Q: How does a binder grip a surface where charged lysines and glutamates are interspersed with leucines and a phenylalanine?

A: That is the problem at this helix-and-loop site on the anaerobic ribonucleoside-triphosphate reductase activating protein from Clostridium. Covering nonpolar groups is generally favourable, but buried polar groups need partners. All structures and binding outcomes here are computed, not measured.

Q: The target sequence is: MEKIRVGGIIDNSLANGKGLRTVLFLSGCLHKCEGCHNKELQDFDFGVDMTEEEIFARIEKNAGVIKGITLSGGDPMEQPAKLINLCRKIRALDLDIWCYTGYSFEEVLKSEEKLALLKEVDVLVDGRFDLKLKSEKVKYRGSSNQRIIDVKESLKTNEIVEIIF

The starting nanobody is: QVQLVESGGGLVQAGGSLRLSCAASGRSIVIYAMAWFRQAPGKEREFVAAVGLVDTTHYADSVKGRFTISRDNAKNTVFLQMNSLKPEDTAVYYCAALLGLKNPRREENYDYWGQGTQVTVSS

Predicted starting complex, target first:
Amino acid sequence: MEKIRVGGIIDNSLANGKGLRTVLFLSGCLHKCEGCHNKELQDFDFGVDMTEEEIFARIEKNAGVIKGITLSGGDPMEQPAKLINLCRKIRALDLDIWCYTGYSFEEVLKSEEKLALLKEVDVLVDGRFDLKLKSEKVKYRGSSNQRIIDVKESLKTNEIVEIIF
Amino acid sequence: QVQLVESGGGLVQAGGSLRLSCAASGRSIVIYAMAWFRQAPGKEREFVAAVGLVDTTHYADSVKGRFTISRDNAKNTVFLQMNSLKPEDTAVYYCAALLGLKNPRREENYDYWGQGTQVTVSS
């Protein structure tokens, strides 16, 4: 089984998507955003290797408490193929999935591998953090240029459906 | 860039069936909404059916219940099963691919088109 490089796990967070969530911080990011909150996580070698089974077991132990998981860290869309099966197993527990990415929704749609992961995600927070647009008034985003997208509804209706909080 | 080649057209009696195929090459159709349009002699091209990225289907009212669009991403192919054919279904049928999230019923939103295949339904 291929291993996933994990920069960190927060078992219970209220700050990384709606509801109480387990946050999986993936290592590796090509965006190199100025003012990035997770600079260590840009490094693909940061963190520890975990099997999909080890990650799922940790999430499963917490499943009775959380609403879902959040994929964050560097950029989960840098290594989408590694996350697809894990996401399917998590969804089988009736947990939802939020994903943060520096890619736009439109960029994700153009990549077969990124689209495959996107299809397993319920909410995508897209867009690179932009220090000039930093705002503490926007929920679940670091800067106002980022969008919170209902993935399932957007793909079903063939138009971008944003969630307003 | 994706290239699209339609096949499976021909002459058929009213009430009969045909299955159209659209073979794609150059790029995987996984990332496209795929559709069929048709153009009868002397008429504008009109929407027939579309299938989205998550296999949601859309049909023109005139073909609902008779036509079925499907996609086989592993074969990079889109199909149109046409049952209970009527003389008014006579047209050149075009396969098209749309990149992005735009209204799949609007022909101007489609980026790539095949050359078409003739379907003729005799009375």

Where do they meet?

A: Numbering runs sequentially along each chain, without an antibody scheme. In the binder's CDR1, Arg27 hydrogen-bonds to the backbone of target Lys110, and Ile31 rests against Lys110, Glu112 and Leu115. In CDR2, the Leu53 backbone bonds to target Lys119, and Val54 meets Leu155. In CDR3, Leu99 lies against target Lys110, Leu101 nestles among Phe105, Leu109, Ser154, Asn158, Glu159 and Ile160, and the Lys102 backbone bonds to Asn158. This design is the current lead.

Q: Does Thr56→Val/Leu99→Phe make the binder less effective?

A: Yes, it is predicted to be less effective. Val56 leans on target Lys156, which threonine only grazes, and Phe99 reaches target Leu109 as well as Lys110. However, binder Ile31 loses Lys110. The ring may disturb that contact, but neither change is isolated.

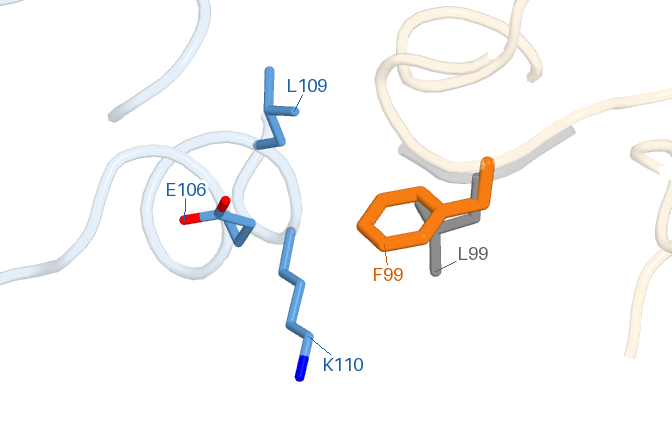
Leu99→Phe near target Glu106, Leu109 and Lys110, with the old side chain gray, the new one orange and target residues blue. In every panel, a dashed line is a polar contact in that particular model; some don't hold up in repeat predictions, and the text doesn't count them.

Q: Is Ile31→Trp a favourable change?

A: No, it is predicted to be highly unfavourable. Isoleucine fits against target Lys110, Glu112 and Leu115, whereas the mutant cannot be placed reliably on the target. The indole is probably too bulky for that space.

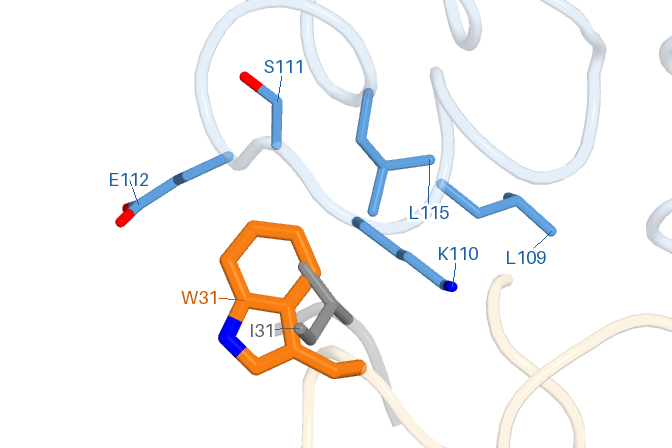
Ile31→Trp beside target Lys110, Glu112 and Leu115.

Q: Might the Ile31→Tyr mutant bind more poorly?

A: Yes, much poorer binding is expected. Again no dependable binding mode replaces isoleucine's fit. Both aromatic results suggest that this spot suits a compact aliphatic group, able to meet target Leu115 and the carbon stretches of Lys110 and Glu112.

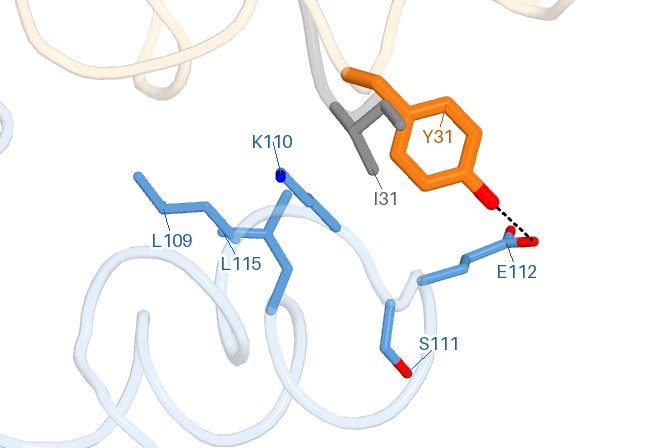
Ile31→Tyr beside target Lys110, Glu112 and Leu115.

Q: What is the expected outcome of Leu53→Ser against the current lead?

A: Binding is likely to be severely impaired, and the mutant's placement is uncertain. Leu53 bonds to target Lys119 through its backbone, which serine also has, so that contact does not explain the drop. Leucine may support the loop's shape or shield nearby nonpolar surface.

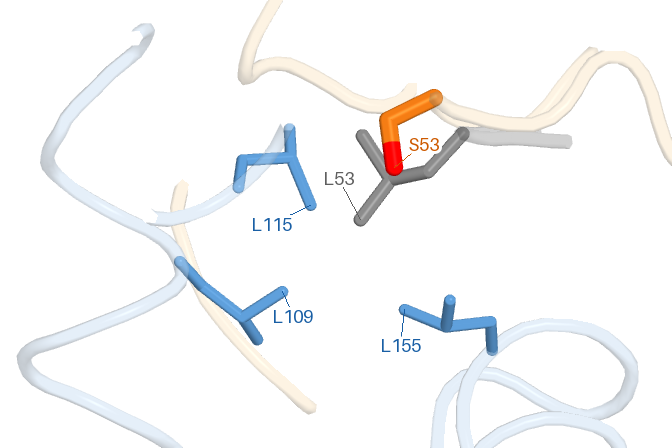
Leu53→Ser near target Leu109, Leu115 and Leu155.

Q: Does Arg27→Phe weaken binding?

A: No, predicted binding is about the same. The hydrogen bond to the target's Lys110 backbone disappears, and phenylalanine finds no lasting partner. Meanwhile binder Ser28 bonds to target Glu112 and binder Thr56 settles against Lys156, perhaps compensating. The lead keeps arginine.

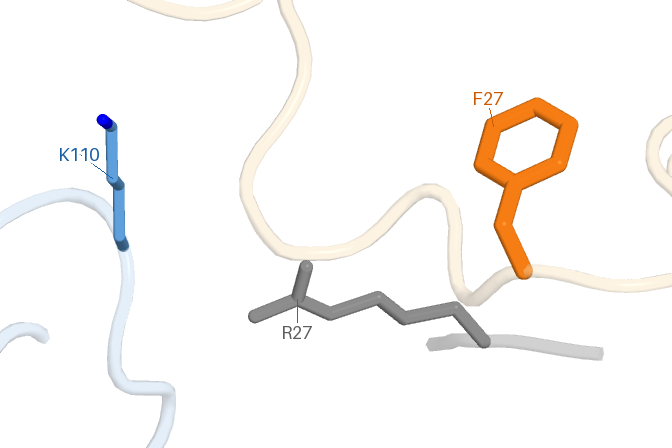
Arg27→Phe near target Lys110.

Q: Could you say whether Glu107→Pro helps?

A: It is predicted to be neutral. Neither residue makes a persistent contact with the target from this CDR3 position, which may be why losing the charge and stiffening the backbone matter little. Glutamate stays.

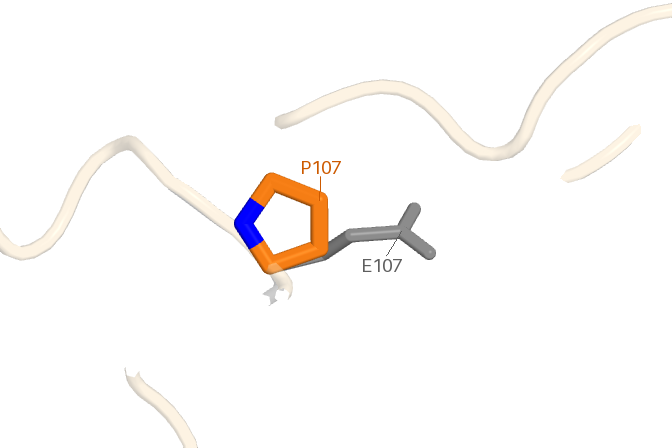
Glu107→Pro, with no target residue close enough to be drawn.

Q: Would you expect poorer binding from Ser28→Trp?

A: Yes, far poorer binding is expected. Serine only brushes target Glu112, yet with tryptophan no trustworthy complex emerges. A light contact need not mean spare room: the large ring may crowd the glutamate or distort CDR1.

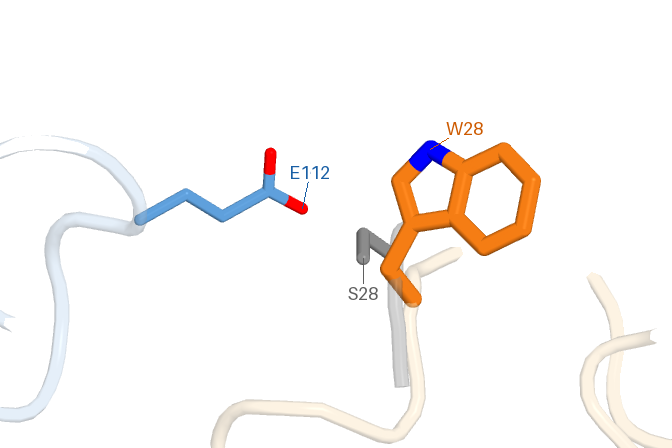
Ser28→Trp near target Glu112.

Q: How should Val54→Pro/Leu101→Ile compare with the current lead?

A: Binding is likely to be greatly impaired. The lead has Val54 against target Leu155 and Leu101 in the patch around Phe105 and Leu109, while the mutant has no convincing docked arrangement. Proline could bend CDR2, or isoleucine's earlier branch could spoil the fit; the pair cannot tell us which.

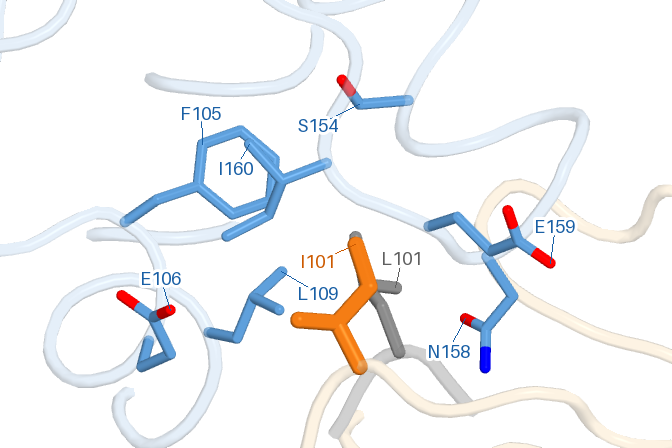
Leu101→Ile among target Phe105, Leu109, Ser154, Asn158, Glu159 and Ile160.

Q: Does Leu99→Ser leave the binder less effective?

A: No, it is predicted to be about equally effective. Leucine's contact with target Lys110 dwindles to a faint touch with serine, suggesting that it contributes little. With no gain, the lead retains leucine.

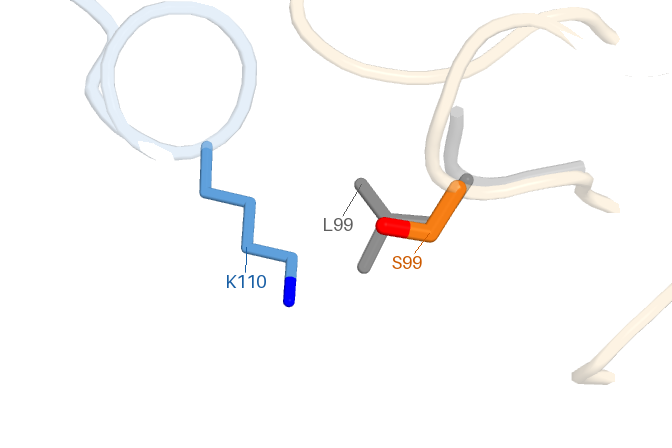
Leu99→Ser near target Lys110.

Q: Is Ile31→Gln/Thr56→Val favourable?

A: No, the prediction is unfavourable. The complex is too uncertain to show what replaces Ile31's contacts or Thr56's slight touch on target Lys156. A polar amide may sit poorly beside target Leu115, consistent with a preference for an aliphatic group, but valine could share the blame.

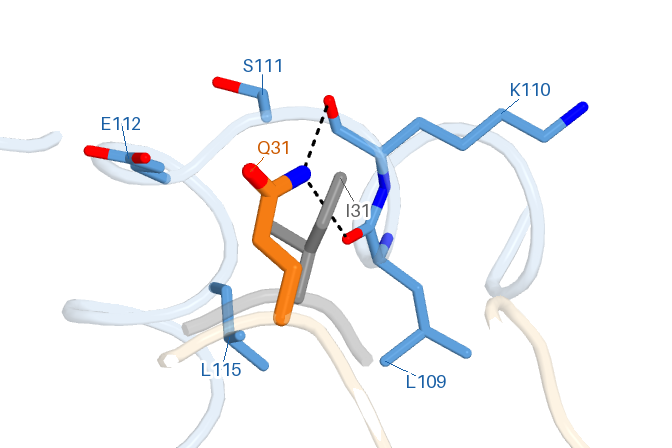
Ile31→Gln beside target Lys110, Glu112 and Leu115.

Q: Might Ile31→Gln/Leu53→Ser bind more poorly?

A: Yes, much poorer binding is expected, with no reliable placement. Both positions, which face target Leu115 and Lys119 respectively, trade hydrocarbon for polar groups. Leu53→Ser alone already causes a large predicted drop, so glutamine's share is unclear.

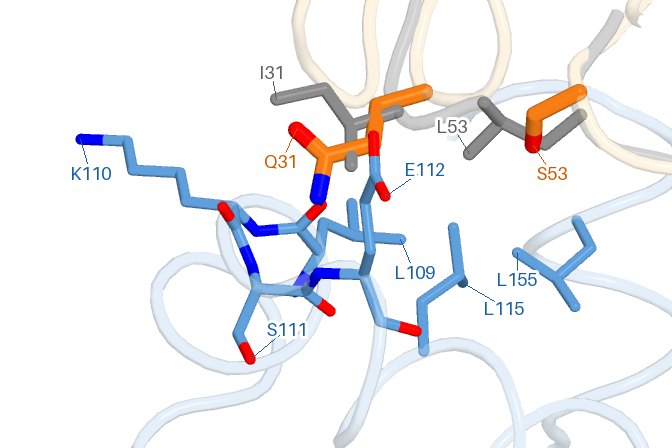
Ile31→Gln/Leu53→Ser near target Leu109, Lys110, Glu112, Leu115 and Leu155.

Q: What is expected of Leu99→Asn/Gly100→Ser?

A: Binding is likely comparable to the current lead's. Asn99 exchanges leucine's contact with target Lys110 for a hydrogen bond to the Leu109 backbone. Ser100, like glycine, only skims target Leu109 and Asn158, and binder Ile31 loses Lys110. Gains and losses may cancel, and neither change is kept.

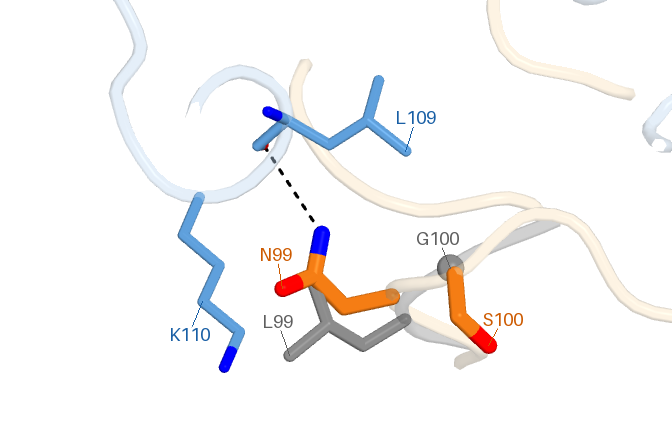
Leu99→Asn/Gly100→Ser near target Leu109 and Lys110.

Q: Does Gly52→Asn/Thr56→Ile reduce the binder's effectiveness?

A: No, it is predicted to be more effective. Where glycine has no stable contact, Asn52 hydrogen-bonds to the target's Leu155 backbone and to Asn158, as suits an amide that can both donate and accept. Ile56 lies against target Lys156, presumably along its carbon chain, where threonine hardly reaches.

Binder Leu101 loses target Ile160, and binder Lys102 gives up a bond to Asn158 while keeping their backbone pairing. The gains appear to outweigh this, though neither change can take sole credit. This mutant becomes the current lead.

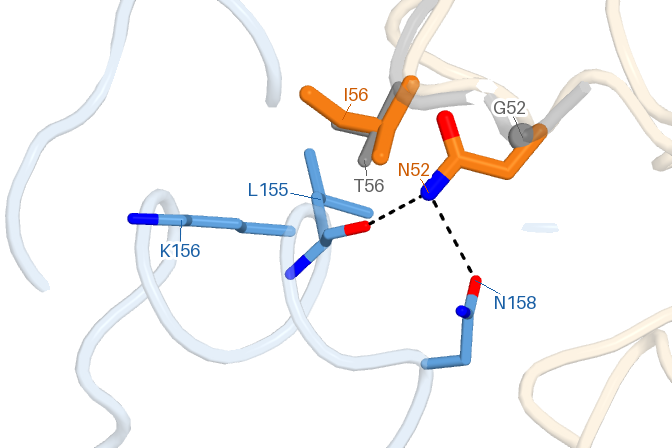
Gly52→Asn/Thr56→Ile beside target Leu155, Lys156 and Asn158.

Q: Is Gly100→Ser favourable in this lead?

A: No, it is predicted to be unfavourable. Glycine's slight touch on target Leu109 vanishes with serine, which hardly explains the decline. The same change is tolerated alongside Asn99 in the earlier design, so any cost seems to depend on its surroundings. Glycine stays.

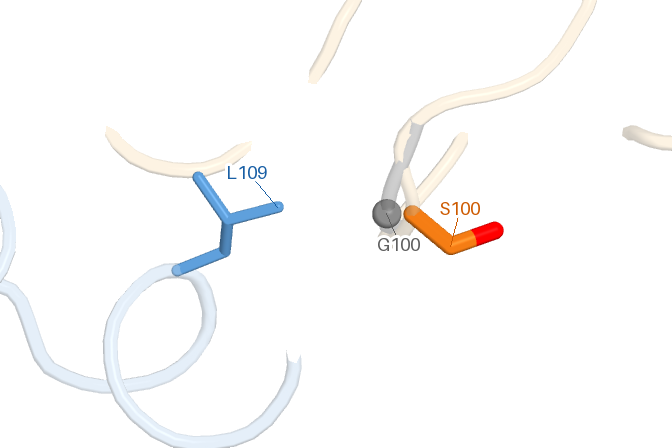
Gly100→Ser near target Leu109.

Q: Might Pro104→Leu bind more poorly?

A: No, it should bind better according to the prediction. Both residues rest against target Asn158, so the contacts do not explain the gain. Leucine might cover that residue more fully or let CDR3 relax. The change is kept.

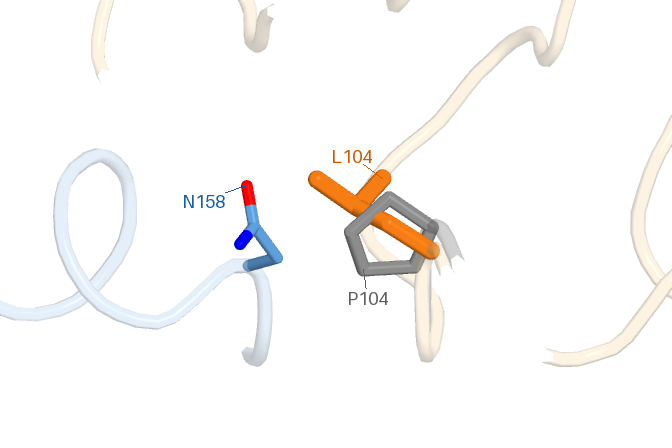
Pro104→Leu beside target Asn158.

Q: Which design is best overall?

A: The one carrying Gly52→Asn/Thr56→Ile/Pro104→Leu. It is predicted to bind far better than the starting nanobody, with a confidently modelled interface.

Its sequence is: QVQLVESGGGLVQAGGSLRLSCAASGRSIVIYAMAWFRQAPGKEREFVAAVNLVDITHYADSVKGRFTISRDNAKNTVFLQMNSLKPEDTAVYYCAALLGLKNLRREENYDYWGQGTQVTVSS

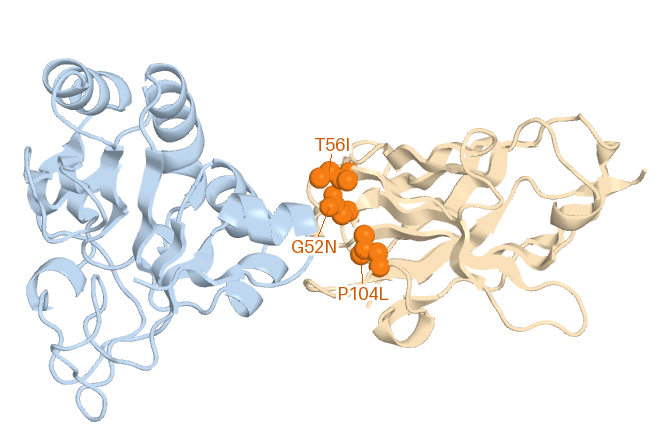
The whole final complex, with the target pale blue, the binder pale orange and side chains that differ from the start as orange spheres.

Q: What does this target want from a binder?

A: The predictions favour aliphatic side chains on its nonpolar surfaces and hydrogen bonds around Leu155 and Asn158. On the binder, that means Ile31 against target Lys110 and Glu112, Leu101 in the Phe105 and Leu109 patch, and Val54 against Leu155, although positions 54 and 101 are only changed together. They favour keeping Leu53, whose backbone bonds to target Lys119, and the backbone pairing of binder Lys102 with Asn158. They also favour Leu104 beside target Asn158 and, as a pair, Asn52 bonding to Leu155 and Asn158 with Ile56 along Lys156.

Binder positions 27 and 107 tolerate the changes tried, and 99 accepts smaller polar residues. The predictions argue against aromatics at 31, tryptophan at 28, serine at 53, and serine at 100 once Asn52 and Ile56 are present. The combinations containing Gln31, Phe99, or Pro54 with Ile101 are also disfavoured.